Nanobody variants against PTS sugar transporter subunit IIB

Target, PTS sugar transporter subunit IIB: MKKIFLCCAAGMSTSMVMNKMKQAAAAQGIAVDIIAVSMDDFERTLPNYDCCLLGPQIKYKFEEFNKKAAAVGKRVAVIDSMDYGMMRGDKILAAALALLDEPSLNK

Starting nanobody, numbered sequentially along the chain: QLQLVESGGGLVQAGGSLRLSCTASGSAYAMGWFRQGPGKEREFVAVIRVKSGRAYYVDSVKGRFTISRDNAKNTLYLQMNSLKSEDTAVYYCAALRIINYEMSWYWGKGTRVTVSS

A model of the two together, with the target as the first chain:
Amino acid sequence: MKKIFLCCAAGMSTSMVMNKMKQAAAAQGIAVDIIAVSMDDFERTLPNYDCCLLGPQIKYKFEEFNKKAAAVGKRVAVIDSMDYGMMRGDKILAAALALLDEPSLNK
Amino acid sequence: QLQLVESGGGLVQAGGSLRLSCTASGSAYAMGWFRQGPGKEREFVAVIRVKSGRAYYVDSVKGRFTISRDNAKNTLYLQMNSLKSEDTAVYYCAALRIINYEMSWYWGKGTRVTVSS
Repeated sequence: MKKIFLCCAAGMSTSMVMNKMKQAAAAQGIAVDIIAVSMDDFERTLPNYDCCLLGPQIKYKFEEFNKKAAAVGKRVAVIDSMDYGMMRGDKILAAALALLDEPSLNK
Repeated sequence: QLQLVESGGGLVQAGGSLRLSCTASGSAYAMGWFRQGPGKEREFVAVIRVKSGRAYYVDSVKGRFTISRDNAKNTLYLQMNSLKSEDTAVYYCAALRIINYEMSWYWGKGTRVTVSS
């Protein structure tokens, strides 16, 4: 089962995006575990998840978080600002699945 | 600026096959297919990671659809076998780019697939 976490600054928008992604996964029969956490929880969350999606508001954290994730063979990417603002859960989920590399996840 | 041109849609009987094609004018991190059926929201169908060739499918098409790519032609394919009436949709080619660490989808205009019983 794919495990994706969204990492954000505080706010309700990330929970709404997470819920839209879960709805898209359920409607299409895709088995995923999706949670949203604050950026302060990045390091404690990373070991239990396959990839991290950053909200566009914390794009400045990419270099730091990607360095930490790459050290354990995991991927980080920033969610498209238009898809995030429009809560396009289907597009964000498809992008996250494309980001995952089954052999490189080493889970 | 990335251009995506789909072809291969049409009318087909249930149980039949179609092959969709999509030619891209530039590079992408991943390419895929989405579809929108009558009165339905757009849904993910399949995606292929350009470098590794790894593919992911929604459960409803596993074993029936195969996504593939010809790197030399920069062309994406969707082989659709054992077609069902619920596969009737406009199929959109999509390309994922990562620019300044941001994931963005680029879209074709779509090609219509109609599956009749």

All structures and outcomes here are computed predictions, and none is an experimental measurement.

1. Y29F with Y101G gives a better predicted binder, which becomes the template. The binder's Y29 hydrogen-bonds to target R75 and rests on L99; without the hydroxyl, F29 lies against R75, A98 and L99. Glycine at binder position 101 gives up the tyrosine's contacts with target F62 and E63 but keeps the backbone hydrogen bond to V78, which needs no side chain. Neither mutation can be credited separately.

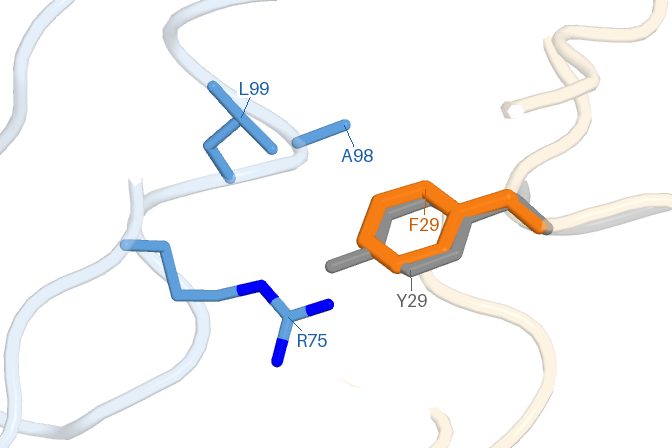
Y29F beside target R75, A98 and L99, with the old side chain gray, the new one orange and target residues blue. These views use one predicted model apiece and draw its polar contacts as dashes; a bond that most other predictions lack is treated as absent in the text.

2. F29D and G101S make predicted binding much weaker. The candidate cannot be placed reliably on the target, so its contacts are unknown. Aspartate puts a charge where the binder's F29 ring covers nonpolar target A98 and L99, a plausible cost, though the serine may also contribute.

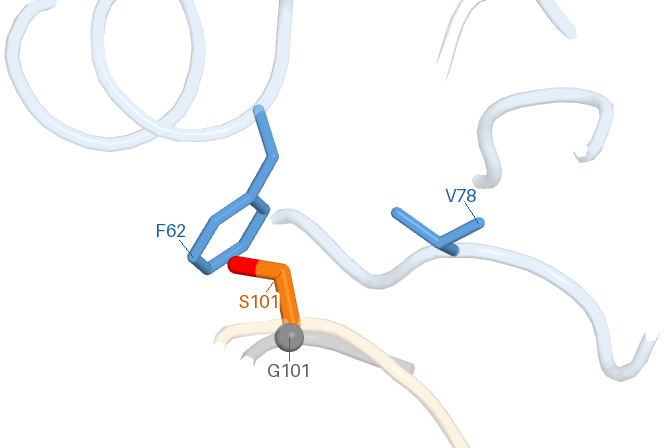
G101S laid onto the template's pose, near target F62 and V78.

3. F29Y, R49N and N100P together are predicted to strengthen binding, and all three enter the template. The binder's R49 forms a salt bridge with target D101 but sits near the like charge of R75. The shorter, neutral N49 still touches D101 and hydrogen-bonds to the backbone of target A98, which may be a better fit. Binder Y29 lies against target L99 and E102, while P100, like the asparagine before it, only grazes target F62.

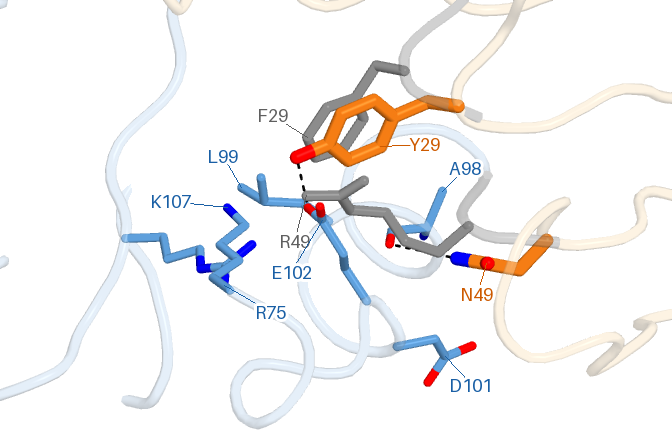
F29Y and R49N among target R75, A98, L99, D101 and E102.

4. With Y29F and N49R, the candidate is a far poorer predicted binder. F29 keeps target L99 and exchanges target E102 for A98. R49 still touches target D101 but lacks the asparagine's hydrogen bond to the A98 backbone, a loss that may explain part of the drop.

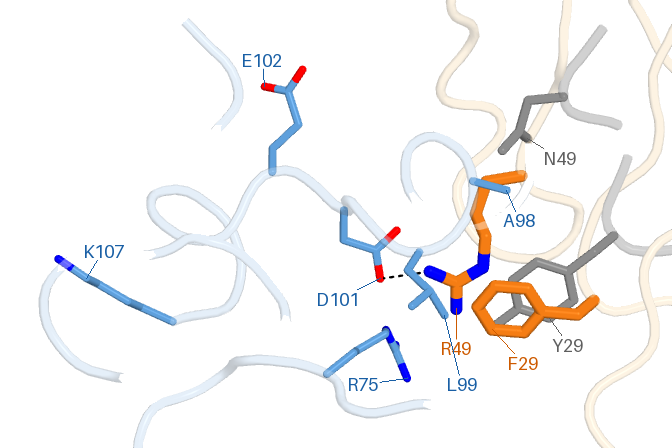
Y29F and N49R with target R75, A98, L99, D101 and E102.

5. Pairing N49R with K51D is predicted to be deleterious. Arginine trades the hydrogen bond to target A98 for a salt bridge with D101 and brings its charge close to R75. The binder's K51 only brushes target P103, and D51 makes no lasting contact. The pose also shifts, and the new salt bridge apparently does not offset these changes.

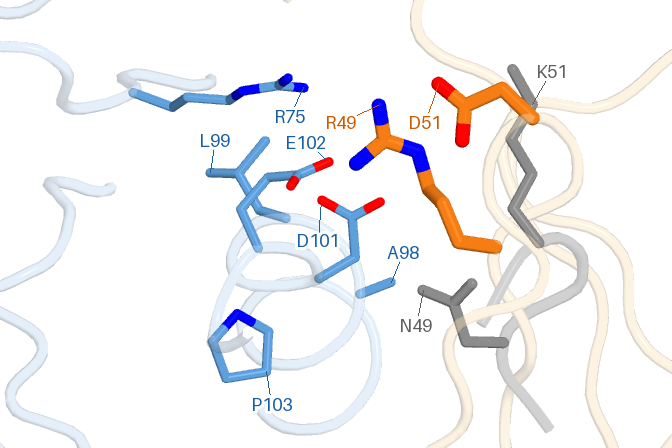
N49R and K51D near target R75, A98, D101 and P103.

6. Predicted binding is much weaker with N49R and S104K. Both new side chains form salt bridges, R49 with target D101 and K104 with target D80, which the serine scarcely reaches. Yet R49 again loses the bond to target A98 and approaches R75. Its recurrence in poorer candidates suggests that arginine suits this site less well than asparagine.

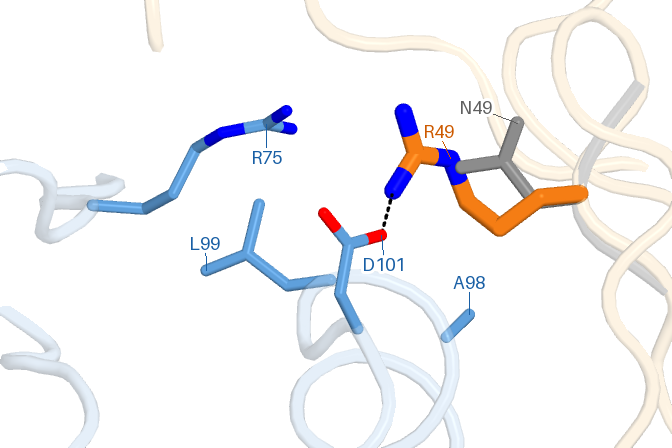
N49R near target R75, A98 and D101, with the template laid onto the new pose.

7. Y56V plus W105Q is predicted to be highly damaging, and no dependable pose emerges. In the template, Y56 contacts target I30 and L97 and hydrogen-bonds to D101. The binder's W105 covers target K91, A94 and A95 while hydrogen-bonding to the K91 backbone. The smaller valine and glutamine probably cannot replace that much aromatic surface.

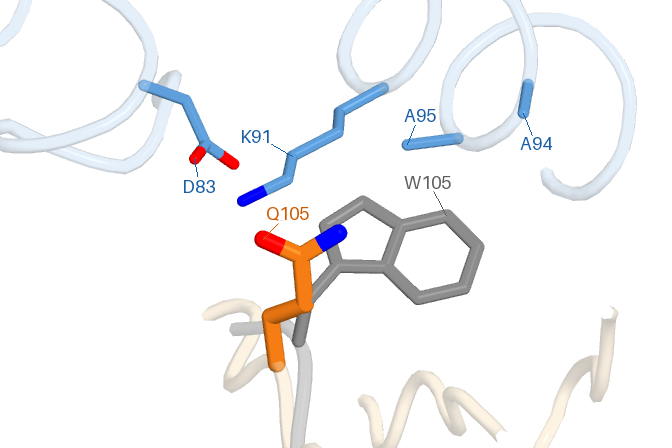
W105Q laid onto the template's pose, beside target K91, A94 and A95.

8. G101Y and W105F are predicted to weaken binding greatly, leaving the binder's placement uncertain. Phenylalanine is aromatic, but it is smaller than tryptophan and has no ring NH to offer the backbone of target K91. Because the starting design docks with Y101, suspicion falls more on W105F, although its effect is not isolated.

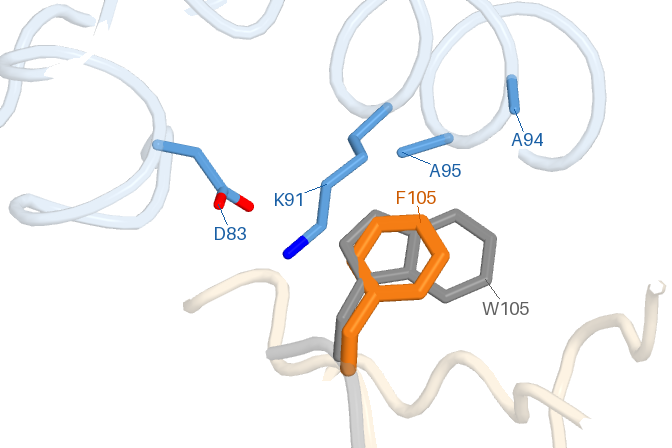
W105F with target D83, K91, A94 and A95.

9. The candidate carrying Y56F and S104T is a poorer predicted binder. Without its hydroxyl, binder residue 56 loses the hydrogen bond to target D101, and in a shifted pose the ring meets K2, L97 and L100. T104 gains a hydrogen bond to target D80, while the binder's F34 and F44 change partners. The cost may lie in this wider rearrangement.

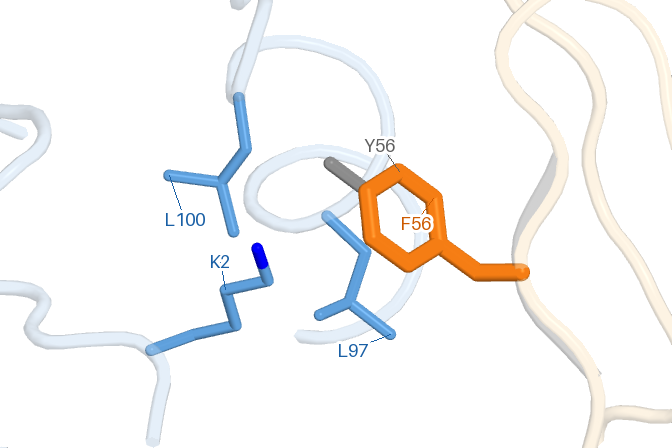
Y56F near target K2, L97 and L100, with the template laid onto the new pose.

10. Y29F combined with Y56V makes predicted binding weaker. F29 settles against target A98 and L99, but V56 has no stable contact where the tyrosine reaches target I30, L97 and D101. Valine is probably too short to span the gap. The backbone hydrogen bond between binder D59 and target A27 also disappears.

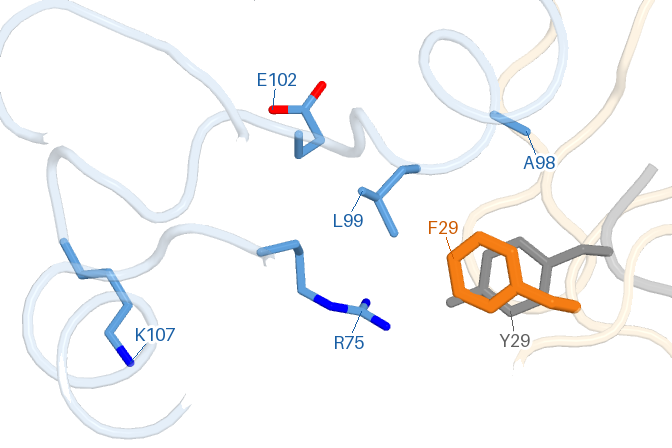
Y29F beside target R75, A98, L99 and E102.

11. N49R and M103V are predicted to be strongly deleterious, and the complex has no reliable arrangement. The template's M103 lies against target A77 and A95 while its backbone pairs with V78. A short, branched valine may be unable to reach across from strand to helix. N49R also appears in other poorer candidates, so the blame may be shared.

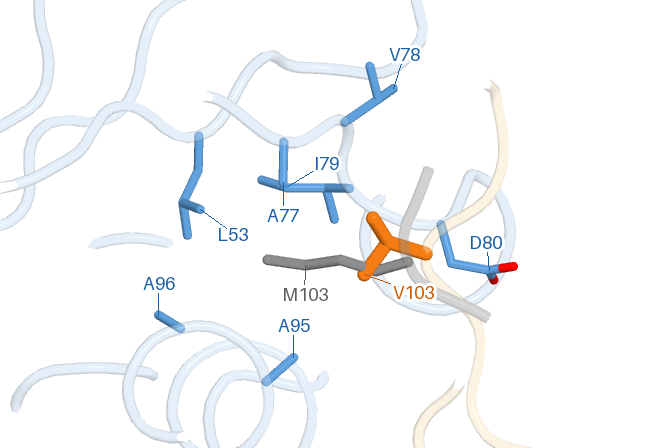
M103V laid onto the template's pose, among target L53, A77, V78, I79 and A95.

12. P100G with W105M yields a much poorer predicted binder. G100 stays at the margin, just brushing target K59 and F62. M105 is hydrophobic, yet it holds none of the tryptophan's contacts with target K91, A94 and A95, and the pose shifts. A flexible chain seems a poor substitute for a broad ring on this helix.

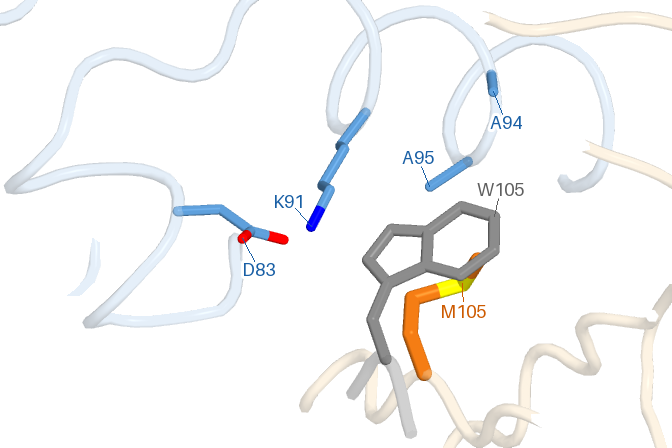
W105M beside target D83, K91, A94 and A95.

13. With S52T, G101L and W105M, predicted binding is far weaker. No trustworthy pose is available to show the new contacts. In the template, S52 hardly meets target D101 and G101 holds target V78 through the backbone alone, so removing W105 sacrifices the most side-chain contact and is a likely cause.

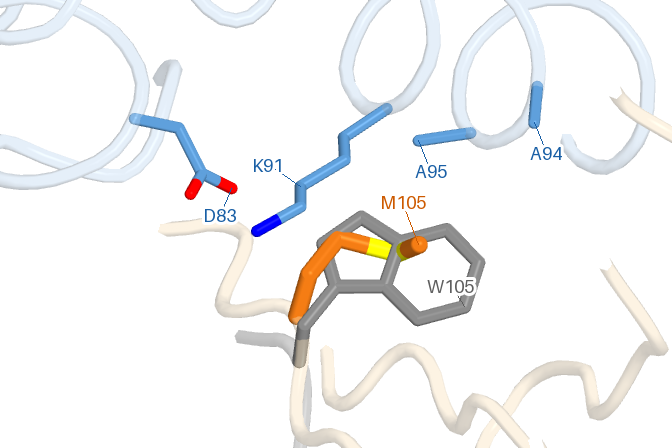
W105M and the target residues D83, K91, A94 and A95.

14. Y29K and W105D are predicted to be severely damaging, and the binder finds no well-defined position. Both mutations replace an aromatic ring with a charge, at sites where the template touches target L99 and the A94 and A95 pair, respectively. Aspartate could in principle pair with target K91, but this patch appears to favor nonpolar coverage.

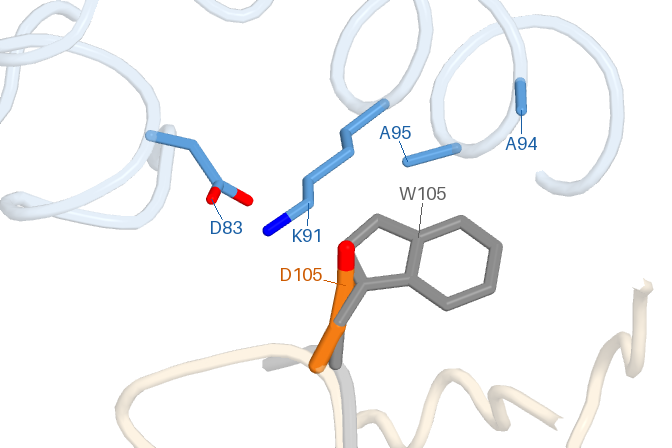
W105D laid onto the template's pose, near target D83, K91, A94 and A95.

15. Together, I98V, G101F and E102Y are predicted to weaken binding. V98 loses the isoleucine's contact with target L99. F101 keeps the backbone bond to target V78 and adds packing against K59, F62 and V78. Binder Y102 removes a like charge near target D80 but replaces the salt bridge to K59 with a hydrogen bond and packing. The added aromatic contact apparently does not repay the losses.

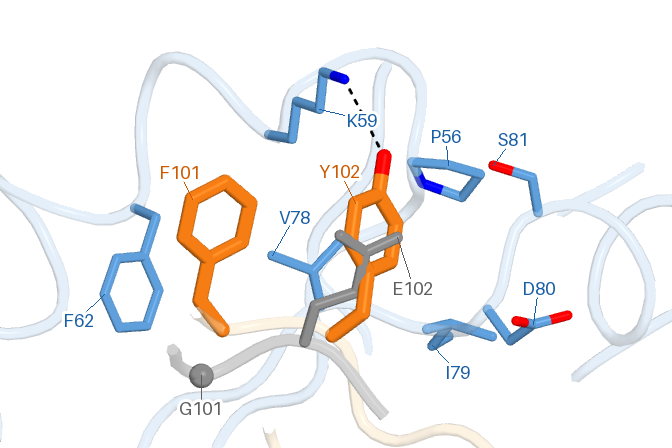
G101F and E102Y among target K59, F62, V78 and D80.

16. Y56K, P100M and W105Y produce a far poorer predicted binder, whose placement is unresolved. Lysine replaces a ring that rests on nonpolar target I30 and L97, and tyrosine may not reproduce the geometry of the tryptophan's hydrogen bond to target K91. Either could matter, and an effect of the peripheral P100M cannot be excluded.

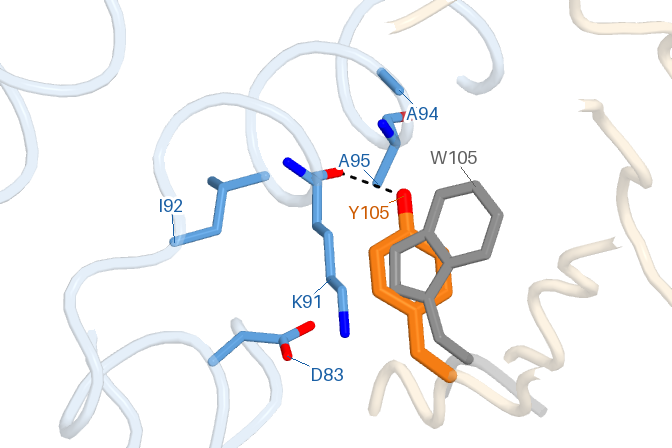
W105Y near target K91, I92, A94 and A95.

17. Y29F and P100N are predicted to be beneficial, and both are kept. F29 contacts target R75, A98 and L99, where the tyrosine meets L99 and E102, so the less polar ring may sit better on this patch. N100 only skims target F62, as the proline does, and its contacts do not explain any gain.

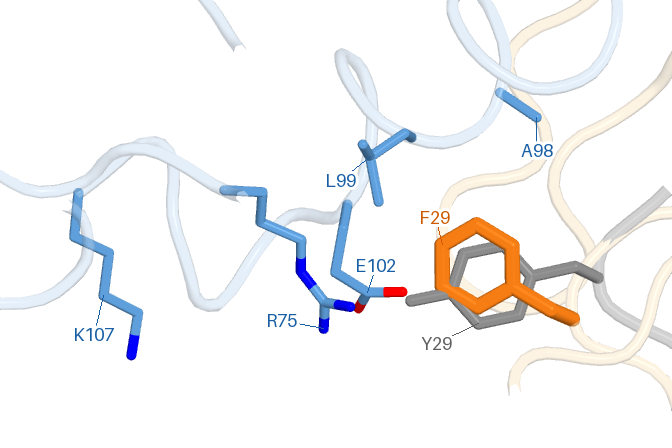
Y29F with target R75, A98, L99, E102 and K107.

Candidate 17 is the best design overall: QLQLVESGGGLVQAGGSLRLSCTASGSAFAMGWFRQGPGKEREFVAVINVKSGRAYYVDSVKGRFTISRDNAKNTLYLQMNSLKSEDTAVYYCAALRIINGEMSWYWGKGTRVTVSS

It differs from the start by Y29F, R49N and Y101G, and its predicted binding is much stronger, with moderate confidence in the modelled interface. Only R49N separates it from candidate 1, an earlier and lower-ranked template, which supports a benefit from asparagine at that position.

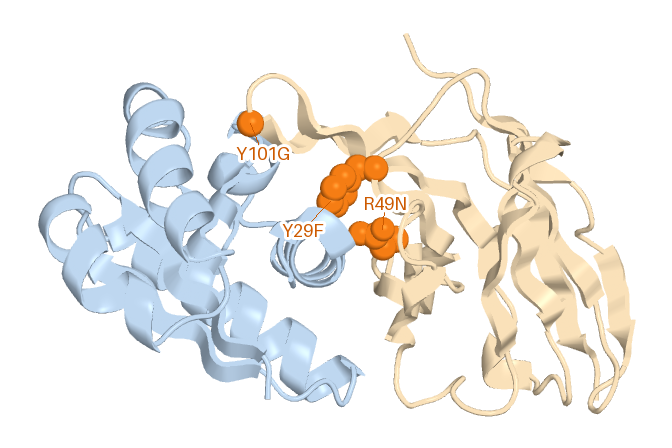
The final complex, with the target pale blue, the binder pale orange and side chains that differ from the start as orange spheres.

The predictions favor a binder that covers the target helix around K91 to L99 and pairs with the strand at V78. On the helix, they favor tryptophan at binder position 105, offering a broad ring to target K91, A94 and A95 and a hydrogen bond to the K91 backbone. Every candidate that replaces it fares far worse, although each also carries other mutations. Binder position 49 does best with neutral asparagine, bonded to the backbone of target A98. Position 56 favors tyrosine against target L97, and position 29 an aromatic ring against target L99, with phenylalanine and tyrosine each appearing in improved candidates.

Along the strand, the favored binder keeps backbone hydrogen bonds from positions 101 and 103 to target V78. Glycine suffices at 101, methionine at 103 reaches target A77 and A95, and glutamate at 102 forms a salt bridge with target K59. The predictions argue against arginine at binder position 49, close to target R75, and against shortening Y56 or M103 or putting charges in place of the interface's aromatic rings. In these candidates, added salt bridges to target D80 or D101 are not enough to improve predicted binding.